# Mutating a minibinder against a bacterial monooxygenase family protein

The target was a bacterial protein of the antibiotic biosynthesis monooxygenase family.

Target sequence: MANQSGVDSVRVYRLDKFIVPHTAREEFLARVKSIHSLLKTQPGFIQDFLLEQPIDERHFSLATLVEWQDQRSIAAARAEVKAEYDKTGFNPQQAMERLGITMELGNYTSVR

Starting binder, 68 residues: SYELSEKEKKEIEEFMEEVRKMIIKLYKYLSENKGDDEDEKKVRKEVRELLEKLYKIYIDLIEILANN

In silico complex, binder last:
Amino acid sequence: MANQSGVDSVRVYRLDKFIVPHTAREEFLARVKSIHSLLKTQPGFIQDFLLEQPIDERHFSLATLVEWQDQRSIAAARAEVKAEYDKTGFNPQQAMERLGITMELGNYTSVR
Amino acid sequence: SYELSEKEKKEIEEFMEEVRKMIIKLYKYLSENKGDDEDEKKVRKEVRELLEKLYKIYIDLIEILANN
Repeated sequence: MANQSGVDSVRVYRLDKFIVPHTAREEFLARVKSIHSLLKTQPGFIQDFLLEQPIDERHFSLATLVEWQDQRSIAAARAEVKAEYDKTGFNPQQAMERLGITMELGNYTSVR
Repeated sequence: SYELSEKEKKEIEEFMEEVRKMIIKLYKYLSENKGDDEDEKKVRKEVRELLEKLYKIYIDLIEILANN
């Protein structure tokens, strides 16, 4: 991404995709909803969507989409989430491995 | 690492709230002031530079509280 201040004014969309075992559904959704409640309080948050689809008997797919004012706002939100994880002793990598969850994370901007 | 008193944590949290309010006002300004003349462009550039500085302060404060 460009570091110039004019480019930083474009909306940033965070799209995370997860493959989640059905056995982990309740625990994982509770975590996601908790984090998204925190995100809603951050400057530059615009809106979010929590979306799912079935895959098979063992897994479903979850997609989370968050719209941010710009790169600065998502960077600050990331710092807040990390601070919350540190405060509560939560290790997200360990938790995802324990639950058998795989993920693809990404920041996007609109097609011009 | 240095540990903060509860009073110092509250003061930092109050300052973060003021920084957050300033950030929100600056976003509102940018959404309402999109003209093409050079003076308006110059002001928007200055607002974006101030946003950059405010966010650097805001993230530093997040990290200070997280390390205590």

The site combined target loops, including Pro43, Gly44, Gln69 and Asp70, with a helical stretch from Arg72 to Ala83, where alanines lay among polar and charged residues. All structures and outcomes described here came from computation, and none was measured in an experiment.

At the start, the binder's first helix rested Arg20 and Ile23 on target Pro43, with binder Tyr27 against the neighbouring loops. Its second helix followed the target helix through binder Glu52, Tyr55, Tyr58, Ile59, Ile62 and Ala66. Each trial mutated the best design so far, called the reference, and was compared with it.

## Trial 1: glutamate 52 to aspartate

With glutamate 52 changed to aspartate in its second helix, the binder outperformed the starting design in silico. Both acids formed a salt bridge with target Arg72, but that arginine now also met binder Leu51 and hydrogen-bonded to the backbone of binder Arg48. Aspartate is one methylene shorter and may have drawn the arginine closer to the helix. The mutation was carried forward.

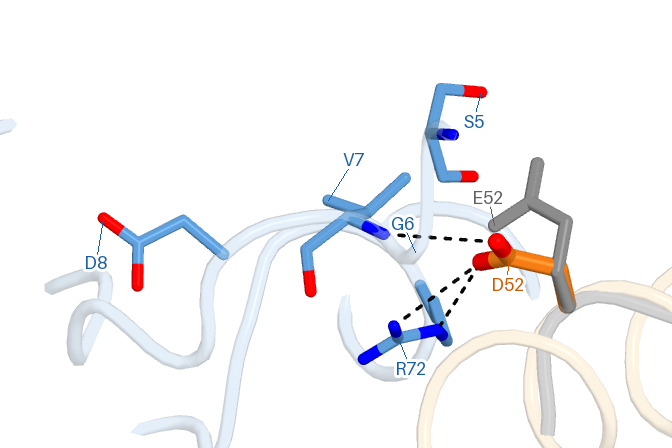
Glutamate 52 (old side chain, gray) to aspartate (new, orange), with target residues Ser5 through Asp8 and Arg72 in blue. Here and below, any dashes link polar atoms that lie close in one sampled model; the text goes by what most predictions agree on, which may be fewer bonds.

## Trial 2: lysine 45 to tyrosine

Mutating lysine 45 to tyrosine, earlier in the same helix, was predicted to be harmless but no improvement. The lysine had only grazed target Gly6, whereas the ring lay against target Ser5 and Gly6. Chain ends are often mobile, so contact here may have been worth little. The reference stood.

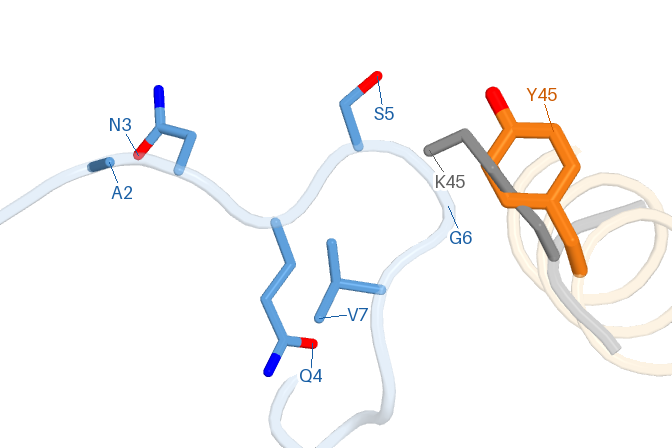
Lysine 45 to tyrosine, with target Ala2 through Val7.

## Trial 3: leucine 51 to glutamate

Changing leucine 51 to glutamate in the second helix was predicted to be very harmful. The leucine had rested against target Arg72, and the variant could not be placed reliably on the target. Losing a nonpolar surface was a plausible cause, though there were no trustworthy new contacts to examine. Leucine stayed.

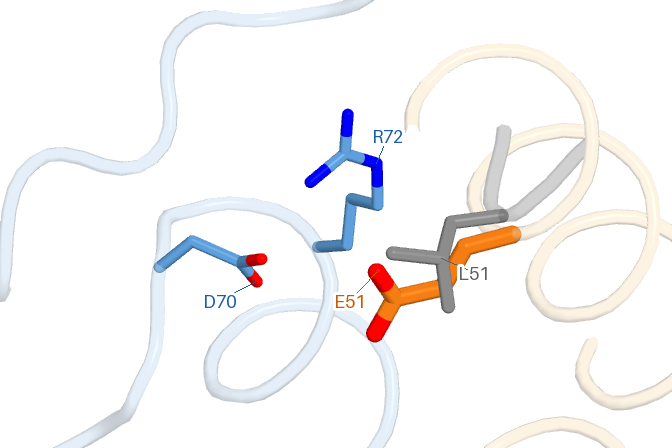
Leucine 51 to glutamate, overlaid on the reference pose beside target Asp70 and Arg72.

## Trial 4: arginine 48 to glutamate

After mutation of arginine 48 to glutamate in the second helix, the binder was predicted to bind more tightly. The arginine had touched target Gly6, and its backbone had hydrogen-bonded to target Arg72. Glutamate kept that bond, added a salt bridge to Arg72, and settled against target Ser9, hydrogen-bonding to its side chain and backbone. These gains apparently outweighed the nearby negative charge of target Asp8. This variant became the reference.

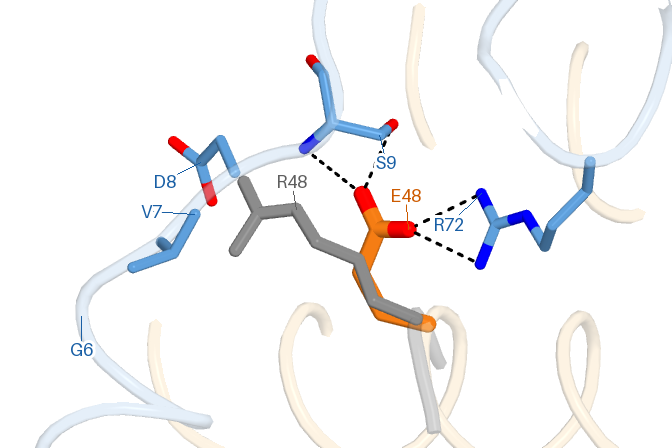
Arginine 48 to glutamate, with target Gly6 through Ser9 and Arg72.

## Trial 5: lysine 45 to arginine

The mutation of lysine 45 to arginine left predicted binding about the same. In this reference the lysine had no consistent partner on the target. Arginine preserved the charge and reached target Gly6, but a glycine offers little surface to bury. The mutation was not kept.

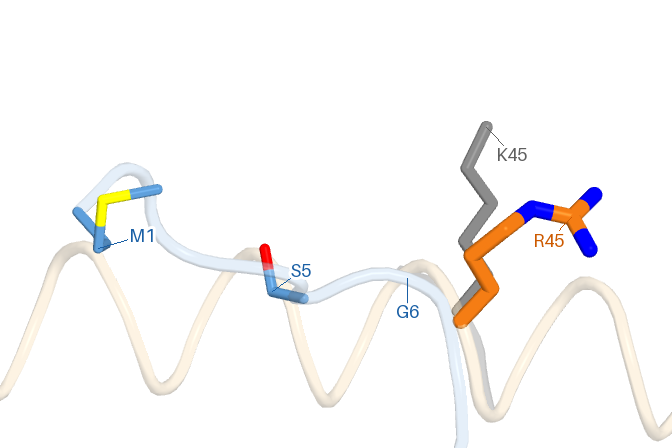
Lysine 45 to arginine, with target Met1, Ser5 and Gly6.

## Trial 6: leucine 51 to isoleucine

The leucine 51 to isoleucine variant underperformed the reference in silico. Either isomer touched target Arg72, but contacts shifted elsewhere. Binder Arg20 gained a salt bridge to target Glu80, among other additions, while binder Tyr58, Ile59 and Ala66 came away from target Pro43, Ala75 and Ala83, respectively. Isoleucine branches nearer the backbone and may have altered how the helix sat. Leucine was retained.

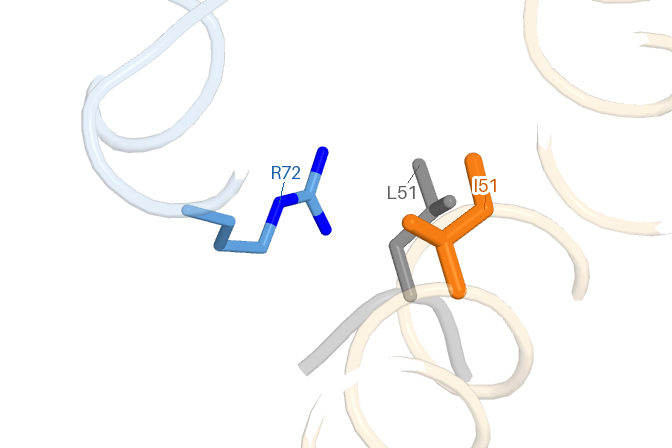
Leucine 51 to isoleucine, beside target Arg72.

## Trial 7: isoleucine 23 to tyrosine

In the first helix, changing isoleucine 23 to tyrosine was predicted to do considerable harm. Isoleucine had lain against the ring of target Pro43, a good nonpolar match, and the variant yielded no dependable model of the complex. The longer, hydroxyl-tipped side chain may not have fitted there. The reference was unchanged.

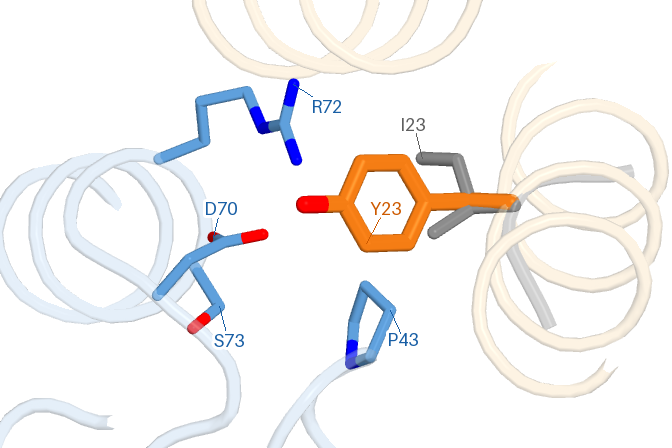
Isoleucine 23 to tyrosine, overlaid on the reference pose with target Pro43, Asp70, Arg72 and Ser73.

## Trial 8: lysine 45 to glutamine

With lysine 45 mutated to glutamine, the binder roughly matched the reference in silico. The lysine had made no lasting contact, and the neutral amide only brushed target Gln4, Ser5 and Gly6. A positive charge therefore seemed dispensable here, but with nothing gained, lysine stayed.

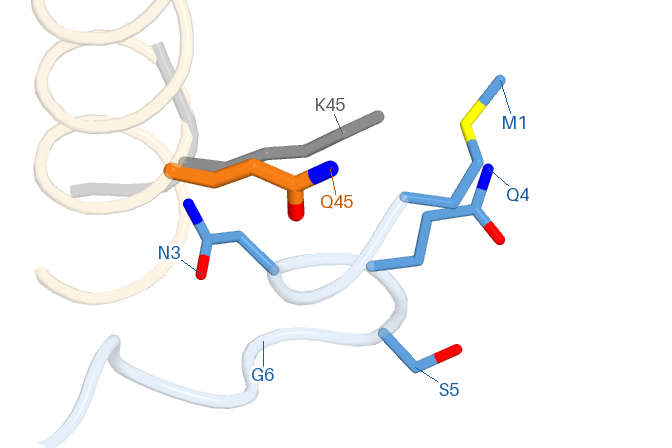
Lysine 45 to glutamine, with target Met1 and Asn3 through Gly6.

## Trial 9: methionine 16 to lysine

Mutating methionine 16 to lysine in the first helix was predicted to be helpful. Methionine had not engaged the target consistently, whereas lysine formed a salt bridge with target Glu80. Binder Arg20 also gained a hydrogen bond to the backbone of target Thr41, and binder Ile62 reached target Ala76. The long, positive side chain probably extended the interface by giving the acid a partner. The mutation joined the reference.

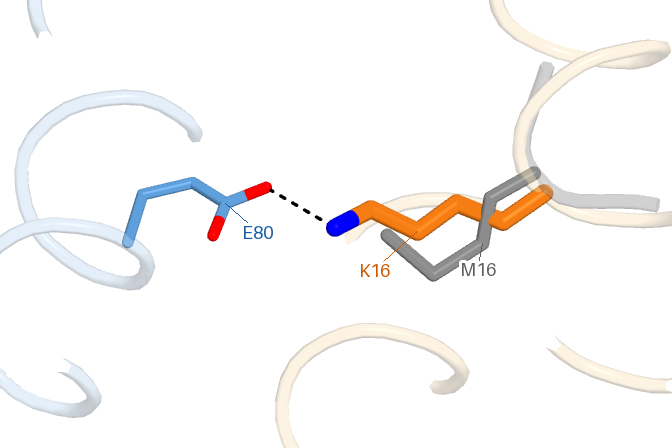
Methionine 16 to lysine, beside target Glu80.

## Trial 10: lysine 45 to tryptophan

The lysine 45 to tryptophan variant underperformed by a wide margin in silico. Lysine had only skimmed target Val7, yet with tryptophan the binder's placement became uncertain. The contacts did not explain this, and aromatic character alone could not, since an earlier reference had tolerated tyrosine. The variant was set aside.

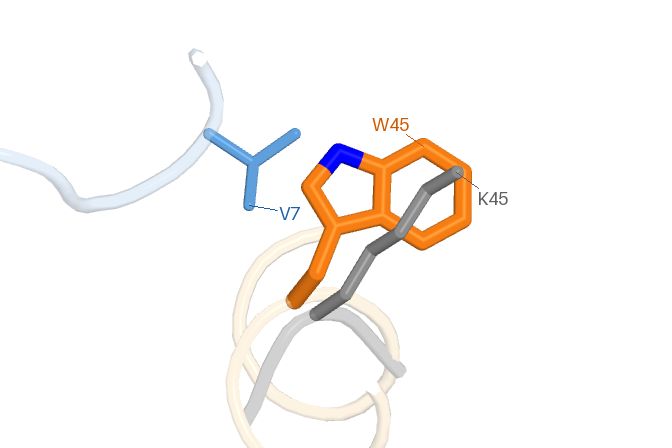
Lysine 45 to tryptophan, overlaid on the reference pose near target Val7.

## Trial 11: tyrosine 27 to threonine

Changing tyrosine 27 to threonine in the first helix gave a design predicted to bind more weakly. Tyrosine had covered target Gly44, Gln69 and Asp70 and hydrogen-bonded to Asp70. Threonine touched only Gln69, and a salt bridge from binder Arg44 to target Asp8 was among the losses elsewhere. Although threonine also has a hydroxyl, it probably lacked the reach to span these loops. Tyrosine remained.

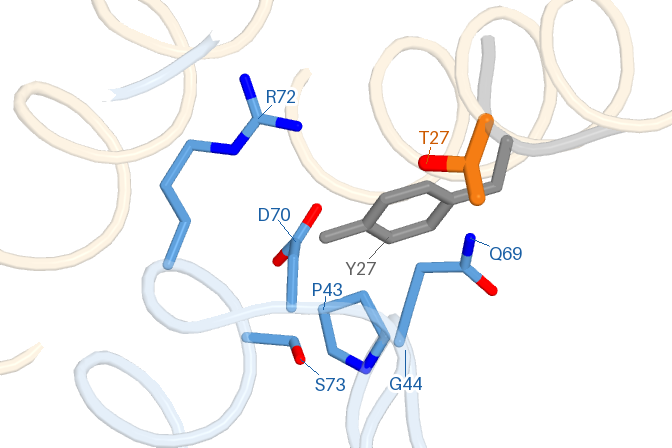
Tyrosine 27 to threonine, with target residues including Gly44, Gln69 and Asp70.

## Trial 12: aspartate 52 to phenylalanine

The mutation of aspartate 52 to phenylalanine was predicted to be harmful. The salt bridge to target Arg72 gave way to a glancing contact, and binder Glu48 lost its hydrogen bonds to target Ser9. Aromatic rings can stack against arginine, but this one apparently could not replace the charge pairing. Aspartate was kept.

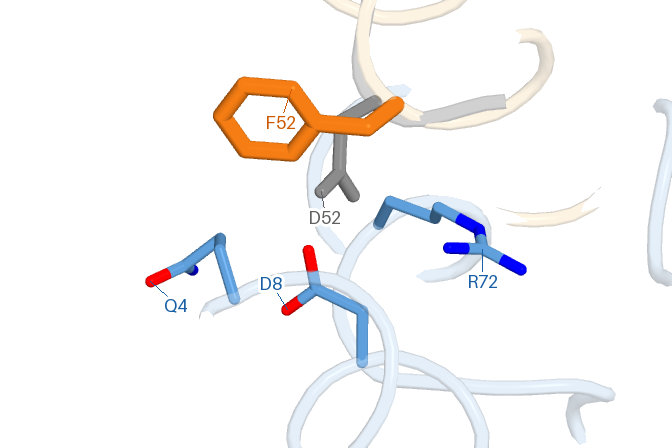
Aspartate 52 to phenylalanine, with target Gln4, Asp8 and Arg72.

## Trial 13: leucine 51 to glutamate

Leucine 51 to glutamate, now in a binder carrying Glu48 and Lys16, was predicted to weaken binding greatly. The glutamate touched target Arg72, as leucine had, and even formed a salt bridge with it. However, binder Arg44 parted from target Asp8, and binder Glu48 lost its bond to the backbone of target Ser9. Together with trial 3, this suggested that leucine's nonpolar shape mattered more than another acid beside binder Asp52. The reference stood.

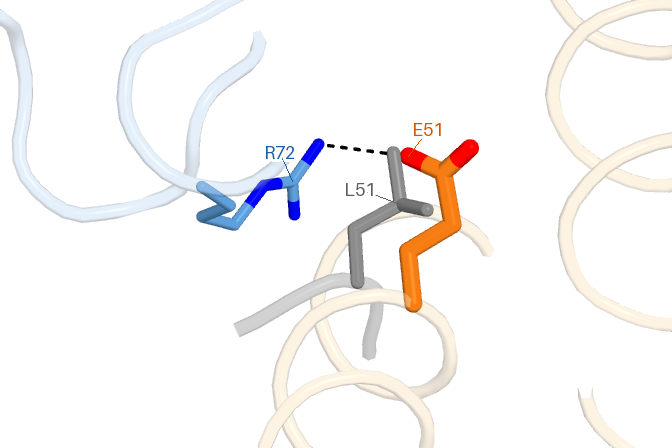
Leucine 51 to glutamate, beside target Arg72.

## Trial 14: tyrosine 27 to glutamate

With tyrosine 27 mutated to glutamate, the binder underperformed severely in silico. Glutamate hydrogen-bonded to the backbone of target Gly44, but it gave up the ring's packing and put a negative charge near target Asp70, formerly a hydrogen-bond partner. Repulsion on top of lost packing could explain why it cost more than threonine. It was not adopted.

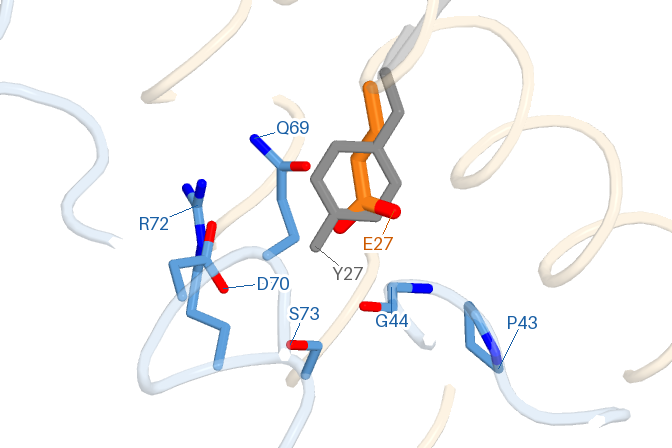
Tyrosine 27 to glutamate, with target residues including Pro43, Gly44, Gln69 and Asp70.

## Trial 15: tyrosine 2 to lysine

Changing tyrosine 2 to lysine, in the loop that began the binder, was predicted to be essentially neutral. Neither residue held a contact with the target, which probably accounted for the result. Elsewhere, binder Glu48 settled against target Ser9 and binder Lys34 approached the likewise positive target Arg11. The mutation was not carried forward.

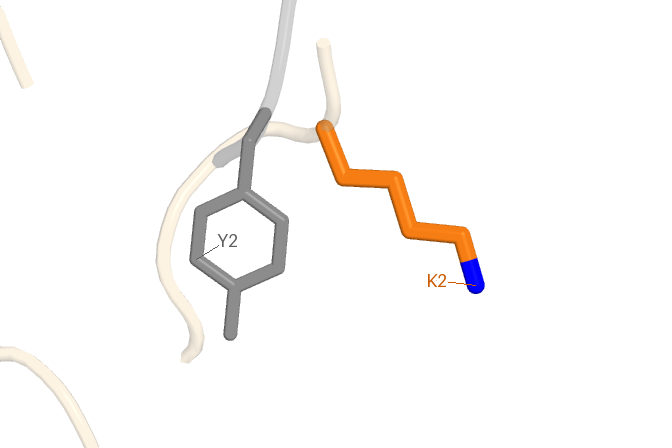
Tyrosine 2 to lysine, with no target residue near enough to show.

## Trial 16: leucine 51 to alanine

Trimming leucine 51 to alanine produced a binder predicted to bind far more weakly. The methyl group scarcely reached target Arg72, and the links from binder Arg44 to target Asp8 and from binder Glu48 to the target Ser9 backbone disappeared. Binder Ile24 and Tyr55 gained packing against target Pro43, evidently too little to compensate. Leucine, which seemed to support the arginine, stayed.

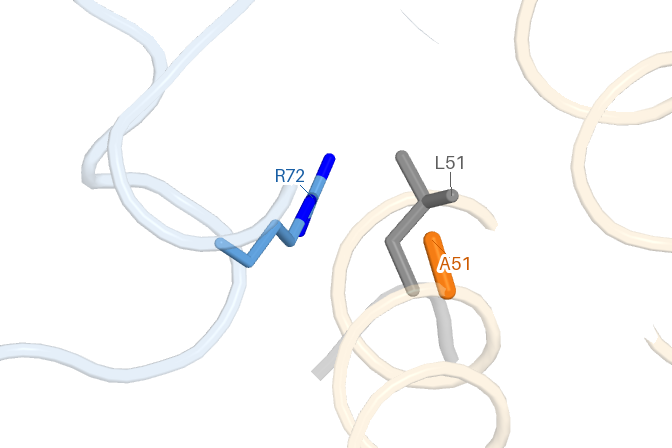
Leucine 51 to alanine, beside target Arg72.

## Trial 17: isoleucine 62 to tryptophan

Late in the second helix, mutating isoleucine 62 to tryptophan was predicted to be highly harmful. Isoleucine had fitted against target Ala76, Ala79 and Glu80, and tryptophan exchanged Ala76 for Ala83. Binder Tyr58, Ile59 and Ala66 also lost contact with target Ala76, Ala75 and Ala83, respectively. Alanines let helices approach closely, so the large ring probably wedged these apart. Isoleucine was retained.

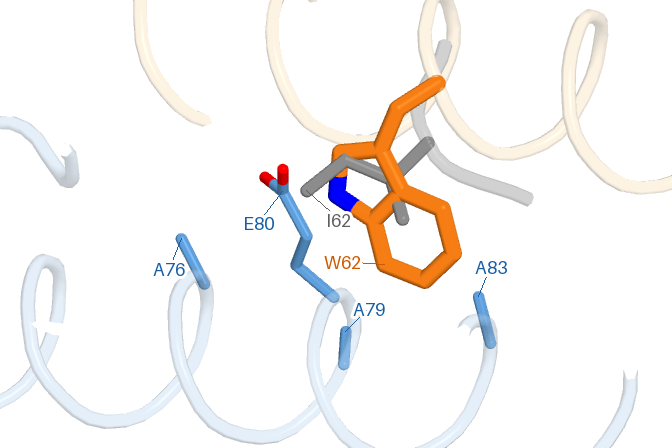
Isoleucine 62 to tryptophan, with target Ala76, Ala79, Glu80 and Ala83.

## The final design

The best design combined glutamate 52 to aspartate, arginine 48 to glutamate and methionine 16 to lysine. It far outperformed the start in silico, and its interface was predicted with confidence.

Final sequence: SYELSEKEKKEIEEFKEEVRKMIIKLYKYLSENKGDDEDEKKVRKEVEELLDKLYKIYIDLIEILANN

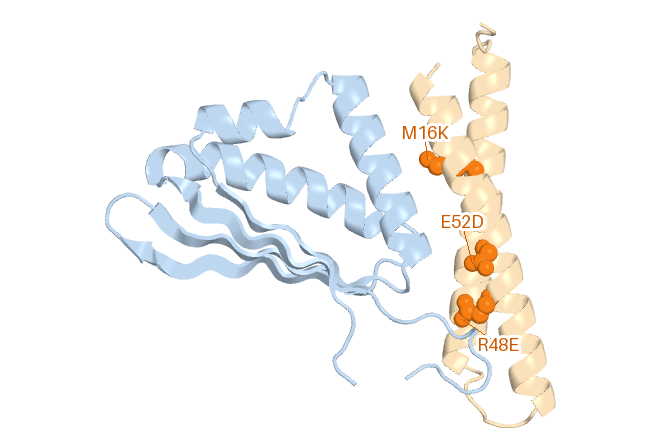
The final complex, with the target pale blue, the binder pale orange and side chains that differ from the start as orange spheres.

## What this target wanted from a binder

Around target Arg72, the predictions favored acids at binder positions 48 and 52 with leucine at 51. Glutamate at 48 also reached target Ser9, and aspartate outperformed both glutamate and phenylalanine at 52. At 51, a smaller, charged or differently branched residue was disfavored.

On the first helix, they favored lysine at 16 opposite target Glu80, isoleucine over tyrosine at 23 against target Pro43, and tyrosine at 27 across target Gly44, Gln69 and Asp70. Binder Tyr55, Tyr58, Ile59, Ile62 and Ala66 covered the alanine-rich target helix, although only position 62 was varied.

Mutations at binder positions 2 and 45 offered no predicted gain. The predictions argued against tryptophan at 45 or 62, a short or acidic residue at 27, and trading the nonpolar packing at 51 for an extra salt bridge.